# Side-chain swaps in a minibinder against HigA

A single tryptophan sits among the helices of the target, next in sequence to a phenylalanine. That target was a bacterial HigA family addiction module antidote protein, and the binder was a 72-residue minibinder.

Target sequence: MQPLGITANGLSRELRVPVTRISEIVKGRRAITADTALRLGRYFGNTPQFWMNLQTSYELEMTERQSKTEIERYIHPRKAA

Starting binder sequence: SEKIEKFFLSFLDLAVTEGPNLKRFLKRQIRKKGIKSSVKFLKKEFPGMPKLVKSMEKFMKKIMKEDDDDDQ

Structure prediction before any mutation:
Amino acid sequence: MQPLGITANGLSRELRVPVTRISEIVKGRRAITADTALRLGRYFGNTPQFWMNLQTSYELEMTERQSKTEIERYIHPRKAA
Amino acid sequence: SEKIEKFFLSFLDLAVTEGPNLKRFLKRQIRKKGIKSSVKFLKKEFPGMPKLVKSMEKFMKKIMKEDDDDDQ
């Protein structure tokens, strides 16, 4: 089993960011910002949009789990034509 | 290329091990899209890295095959 510190430490070095940024993102306690997404895209060779979309989808899911019932209670869809 | 692929897969393994909310989120995304569609998306996103995409497909099948009890 790989310790969290080795992988987070290695990635933080490659991205030139504090190791705590990486560990908190992995644990779901910190959002992937545009700055982090750009660094990840540069390092892994994929688009920064991939990382931003992942973050956006995660935020929507977590917010939905917490607030969906309240939102549906108070906010009503506009009637389709 | 091989070092980057190994590092990415280690990052994914660590994330699902240490991030149970992230593991549930990933399973839900894979469930919504399907493994076949997810592989197609990854091939497009990571061009020229077929070993990485194949390893990610194996990873996705592994986490979906595990009996996780919920998405919460």

All structures and binding changes described here were computational predictions, not observations. Each design was compared with the parent sequence, meaning the best binder up to that point. The starting binder could not be placed reliably on the target.

## The first helix

L14M likely left complex formation unaffected. Neither leucine nor methionine at this position in binder helix 1 gave a dependable model of the complex, and the swap was dropped.

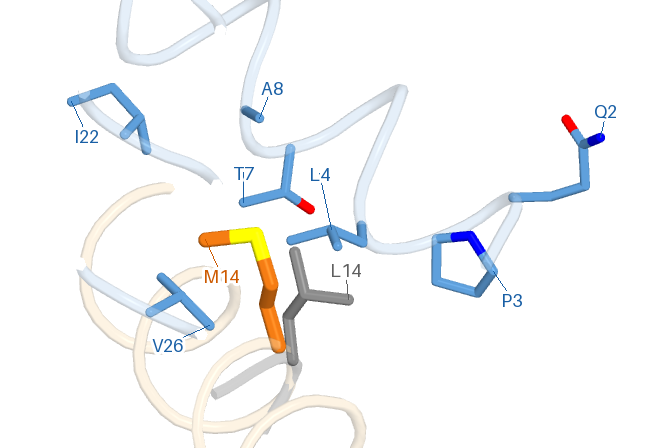
L14M, with the old side chain gray, the new one orange, and target residues including Leu4, Thr7 and Val26 blue. Dashes in these pictures mark polar contacts in a single prediction; some don't hold up in repeat predictions, and the text doesn't count them.

Predicted binding after K3R+F7M improved greatly. The binder now adopted a defined position, with its Arg3 forming a salt bridge to target Glu14 and its Met7 lying against target Gly10, Leu11, Tyr43 and Phe44. A charge pair beside a flexible hydrophobic side chain plausibly anchored the helix, although the two contributions were not separated. Both swaps were kept.

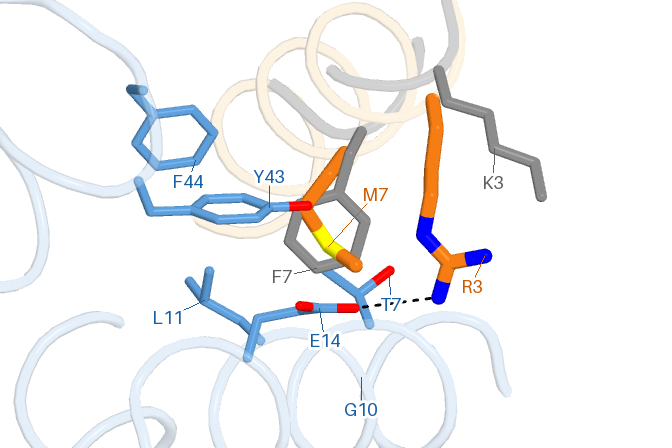
K3R+F7M near target Gly10, Leu11, Glu14, Tyr43 and Phe44.

The A15I mutant looked like an improvement in the model and became the parent sequence. Binder Ala15 had only grazed target Val26, whereas isoleucine rested against it, probably burying more nonpolar surface.

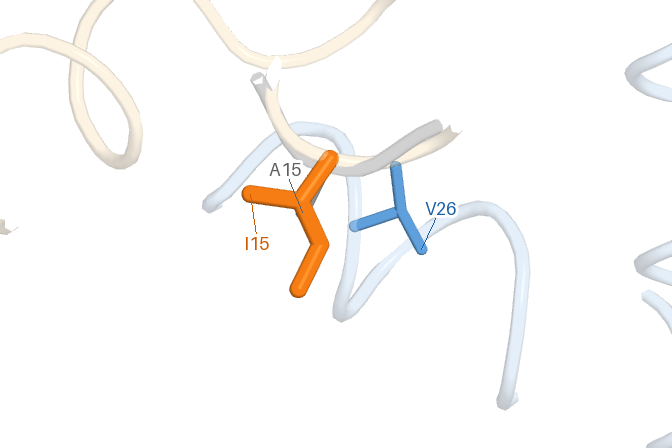
A15I beside target Val26.

L9T lowered predicted affinity and was discarded. Neither residue made a lasting target contact, but binder Ile4 lost its packing against target Tyr43. Threonine favors helices less than leucine does, so the effect may have passed through the binder's own fold.

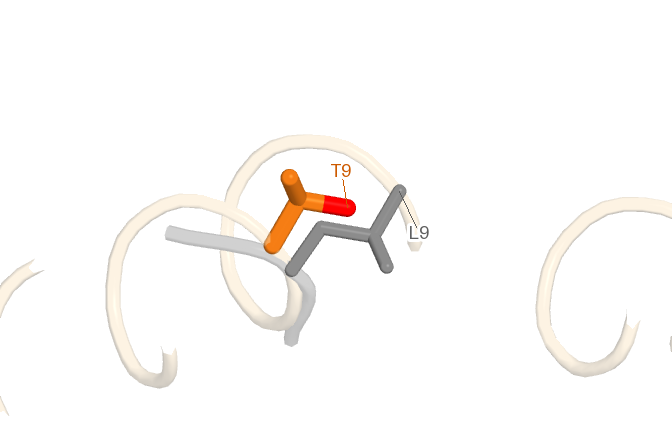
L9T, with no target residue near enough to be drawn.

Relative to the parent sequence, F8L gave an equivalent binder in the prediction and was not adopted. Binder Phe8 had met target Phe44 and Trp51, while leucine reached only Phe44. Elsewhere, binder Arg24 came against target Arg65.

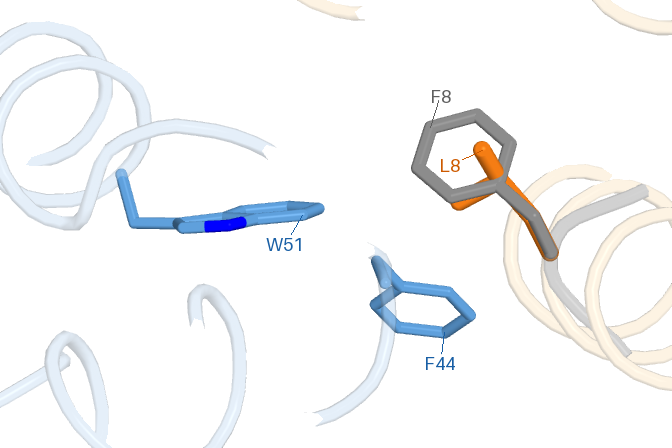
F8L beside target Phe44 and Trp51.

Computed binding strength for M7F+M49N was far lower than for the parent sequence, which was retained. Binder Phe7 kept methionine's other contacts but missed target Phe44, and binder Ile4 parted from target Tyr43. Binder loop residue 49 only brushed Phe44 in either form. A rigid ring may have fitted poorly at position 7, but neither swap was tested alone.

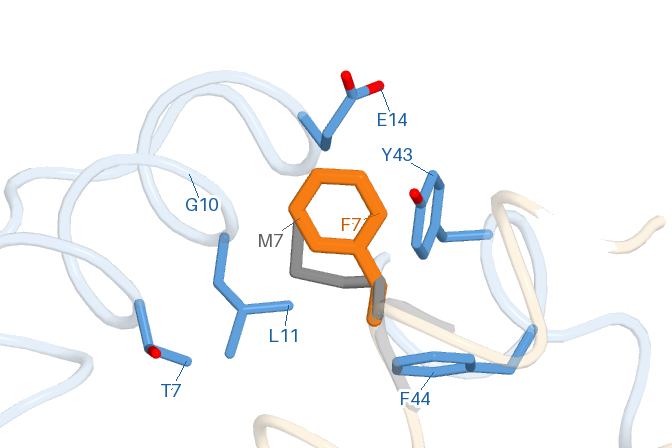
M7F near target Gly10, Leu11, Tyr43 and Phe44.

S10G was predicted to leave complex formation about the same and was not kept. Serine and glycine both made only marginal contact with target Thr7, suggesting that little depended on this side chain.

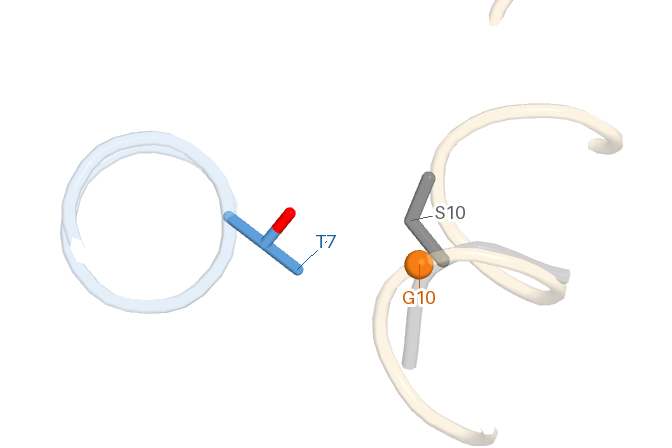
S10G beside target Thr7.

Modelled binding after M7Y+F11Y fell sharply, and both swaps were rejected. Binder Tyr7 touched target Gly10, Glu14 and Tyr43 but gave up Leu11 and Phe44. Binder Tyr11 retained target Leu11 and Val26 but lost Trp51. The added hydroxyls may have suited this nonpolar surface poorly, and a new contact between binder Phe46 and target Phe50 did not compensate.

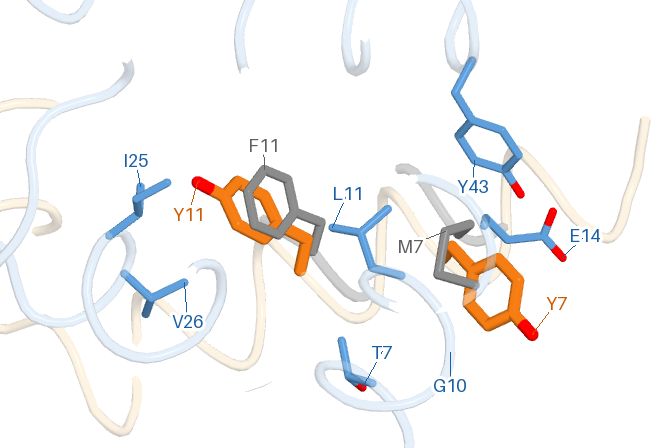
M7Y+F11Y near target Gly10, Leu11, Glu14, Val26 and Tyr43.

The L14D mutant emerged as a predicted step forward and was carried on. Binder Leu14 had lain against target Leu4, Thr7 and Val26, whereas aspartate only skimmed Gln2, Thr7, Ala8 and Val26. Binder Arg24 also gained contact with target Arg65. The looser local packing did not explain the gain, though this edge of the site may have suited a polar group.

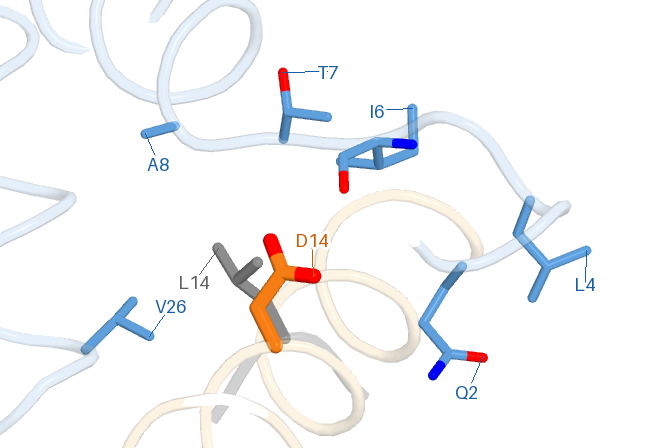
L14D near target Gln2, Leu4, Thr7, Ala8 and Val26.

R3K+F8L kept predicted affinity essentially unchanged, so the parent sequence stood. Lysine preserved the positive charge and the salt bridge to target Glu14, while binder Leu8 again held target Phe44 without reaching Trp51.

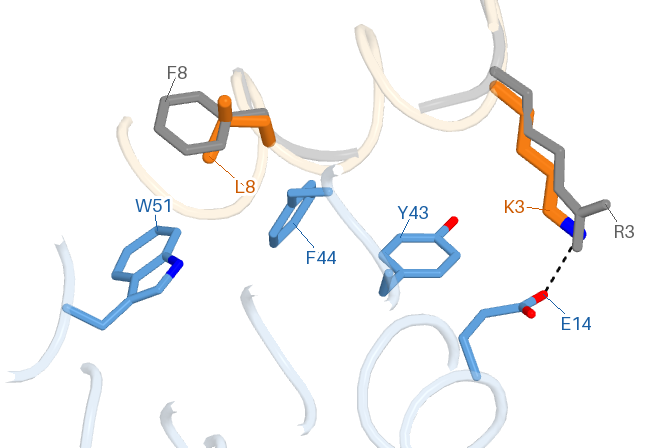
R3K+F8L near target Glu14, Tyr43, Phe44 and Trp51.

Compared with the parent sequence, M7E made a poorer binder in the model and was dropped. Glutamate touched target Tyr43 and hydrogen-bonded to it, but lost Gly10, Leu11 and Phe44. The polar bond apparently could not replace methionine's hydrophobic coverage.

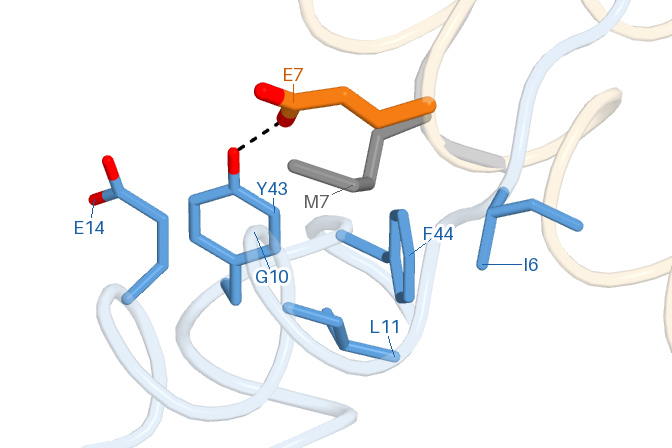
M7E near target Gly10, Leu11, Glu14, Tyr43 and Phe44.

## The second and third helices

Predicted binding for R24D+E45W was far weaker than for the parent sequence, and the design was discarded. In helix 2, binder Arg24 had rested against target Arg65 despite their like charges. In helix 3, binder Glu45 had hydrogen-bonded to target Thr47 and leaned on Phe50. Aspartate offered a charge complementary to Arg65, yet the double mutant had no reliable placement, leaving the cause unresolved.

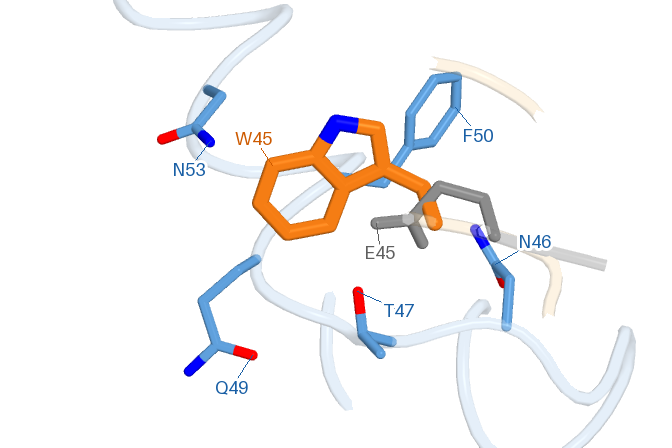
E45W near target Asn46, Thr47 and Phe50.

R3K+F25L was predicted to disfavor complex formation strongly and was rejected. Binder Lys3 still paired with target Glu14. In helix 2, binder Leu25 kept target Ser57, Tyr58 and Glu61 but lost Leu54. New contacts from binder Arg28 to target Glu61, and from binder Glu45 to the target Thr47 backbone, did not offset the decline. The earlier tolerance of lysine hinted that the reach of the Phe25 ring mattered, but F25L was never tested alone.

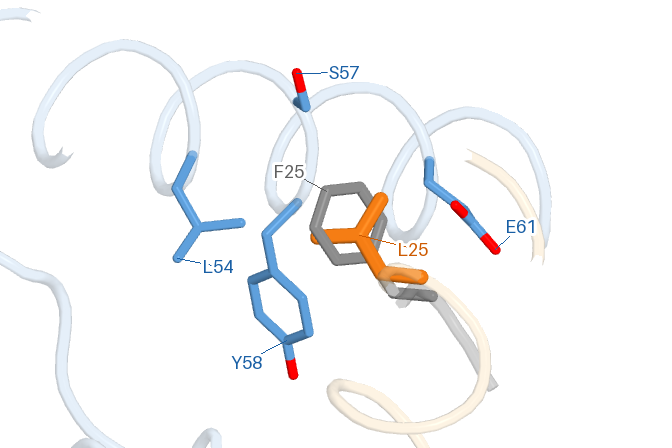
F25L near target Leu54, Ser57, Tyr58 and Glu61.

## The first helix and the adjoining loop

The F8L mutant, made alone on the current parent sequence, looked neutral in the model and was set aside. Leucine maintained contact with target Phe44, and losing Trp51 carried no evident cost.

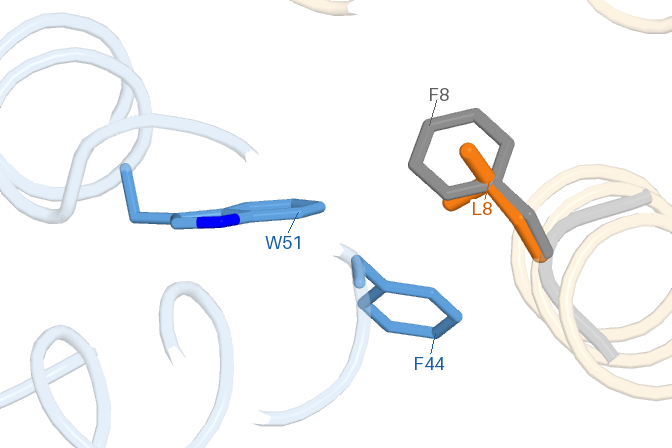
F8L with target Phe44 and Trp51.

M7S reduced computed affinity and was not kept. Like glutamate, serine touched and hydrogen-bonded to target Tyr43 while abandoning Gly10, Leu11 and Phe44. Because serine is uncharged, lost nonpolar packing seemed the likelier shared explanation.

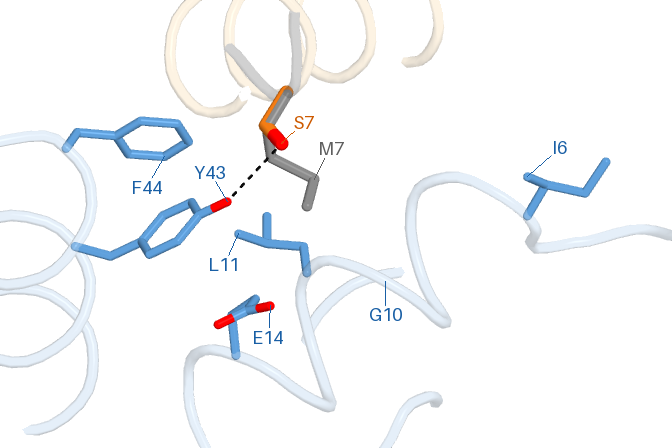
M7S near target Gly10, Leu11, Tyr43 and Phe44.

Against the parent sequence, G19N produced a better predicted binder and was adopted. In the loop after helix 1, glycine had lightly touched target Val26 and Lys27, and asparagine extended this to Gly28 and Tyr58. Binder Asp14 settled against target Leu4, and binder Glu18 against target Val26. Meanwhile, binder Leu22 left target Val26 and Gly28, and binder Arg24 left target Arg65. The gain may have reflected a reseating of the region around the loop.

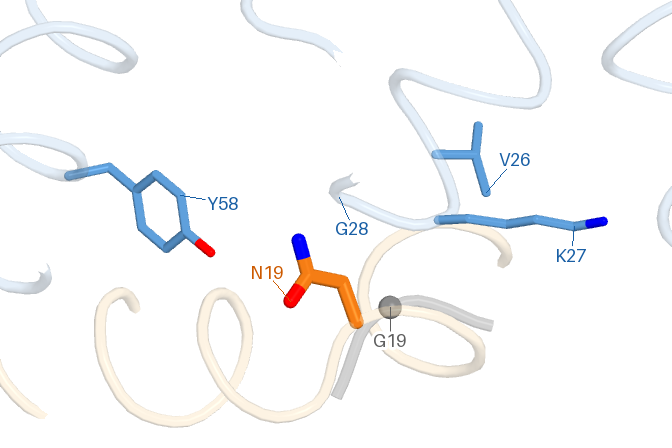
G19N near target Val26, Lys27, Gly28 and Tyr58.

## Contacts across the helices

Modelled binding strength for F8L+L22A was higher than for the parent sequence, and both swaps were retained. This time binder Leu8 reached both target Phe44 and Trp51, as phenylalanine had. In helix 2, binder Ala22 scarcely met target Tyr58, against which leucine had packed. Binder Asn19 and Arg24 gained packing with target Lys27 and Arg65, respectively. Since F8L alone had been neutral in earlier backgrounds, the smaller residue 22 may have let the binder settle, by itself or together with Leu8.

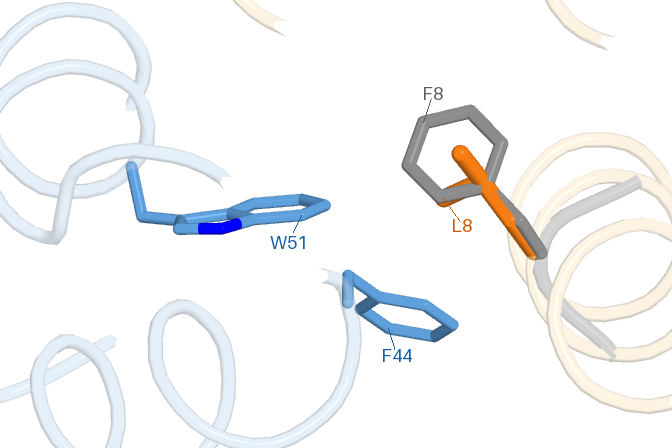
F8L next to target Phe44 and Trp51.

The R3Q+I15Y mutant looked like a step backward in the prediction and was dropped. Binder Gln3 replaced the salt bridge to target Glu14 with a hydrogen bond. Binder Tyr15 stayed on target Val26, but binder Asp14 lost that contact. Either the missing charge or the bulkier ring could have outweighed new packing of binder Glu45 and Phe46 against target Thr47 and Phe50, respectively.

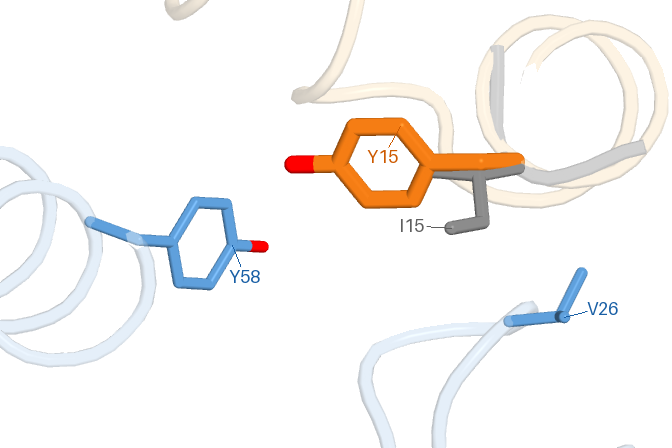
I15Y near target Val26 and Tyr58.

E18F+E45Q likely left modelled complex formation unchanged and was not adopted. At the end of helix 1, binder Phe18 added target Leu4 to the existing Val26 and Lys27 contacts. Binder Gln45 kept target Phe50 but lost the hydrogen bonds to Thr47, while binder Phe46 gained target Phe44, Phe50 and Trp51. Added packing and lost polar bonds may have cancelled.

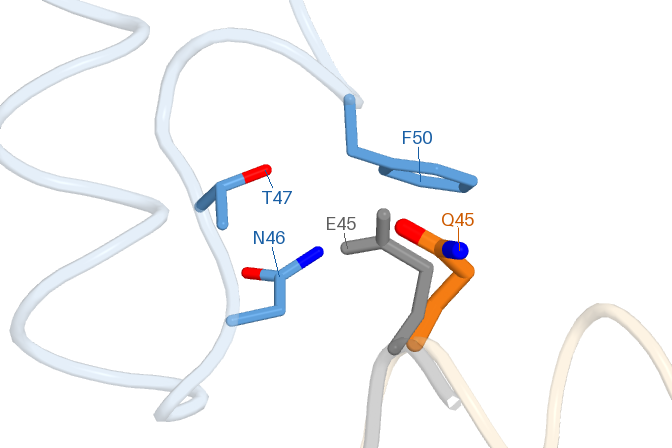
E45Q near target Asn46, Thr47 and Phe50.

## The whole interface

The best design carried K3R+F7M+F8L+L14D+A15I+G19N+L22A. It had a confidently modelled interface and was predicted to bind far better than the starting binder.

Final binder sequence: SERIEKMLLSFLDDIVTENPNAKRFLKRQIRKKGIKSSVKFLKKEFPGMPKLVKSMEKFMKKIMKEDDDDDQ

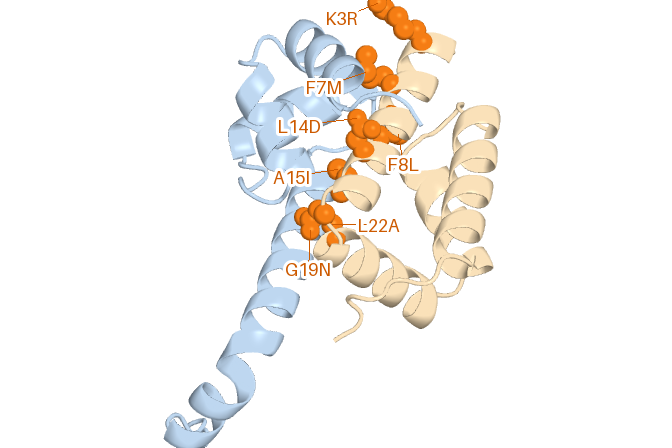
The final complex, with the target pale blue, the binder pale orange, and side chains that differ from the start as orange spheres.

The predictions favored a hydrophobic face on binder helix 1, bordered by polar contacts. Methionine suited position 7, covering target Gly10, Leu11, Tyr43 and Phe44. Binder Phe11 spanned target Leu11, Val26 and Trp51, position 8 accepted leucine or phenylalanine, and isoleucine outperformed alanine at position 15. At the borders, a positive residue at binder position 3 paired with target Glu14, and binder Asp14 and Asn19 ultimately hydrogen-bonded to target Thr7 and Tyr58, respectively.

Further along, the favored design combined a small residue at binder position 22 with Phe25, which lay against target Leu54, Ser57, Tyr58 and Glu61. Binder Glu45 bonded to target Thr47 and joined the binder's unvaried Phe41 and Leu42 around target Phe50.

The predictions argued against polar residues at binder position 7 and threonine at position 9. With less certainty, because the swaps came in pairs, they also disfavored aromatic rings at 7, tyrosine at 11 or 15, a neutral residue at 3, leucine at 25, and aspartate at 24 combined with tryptophan at 45.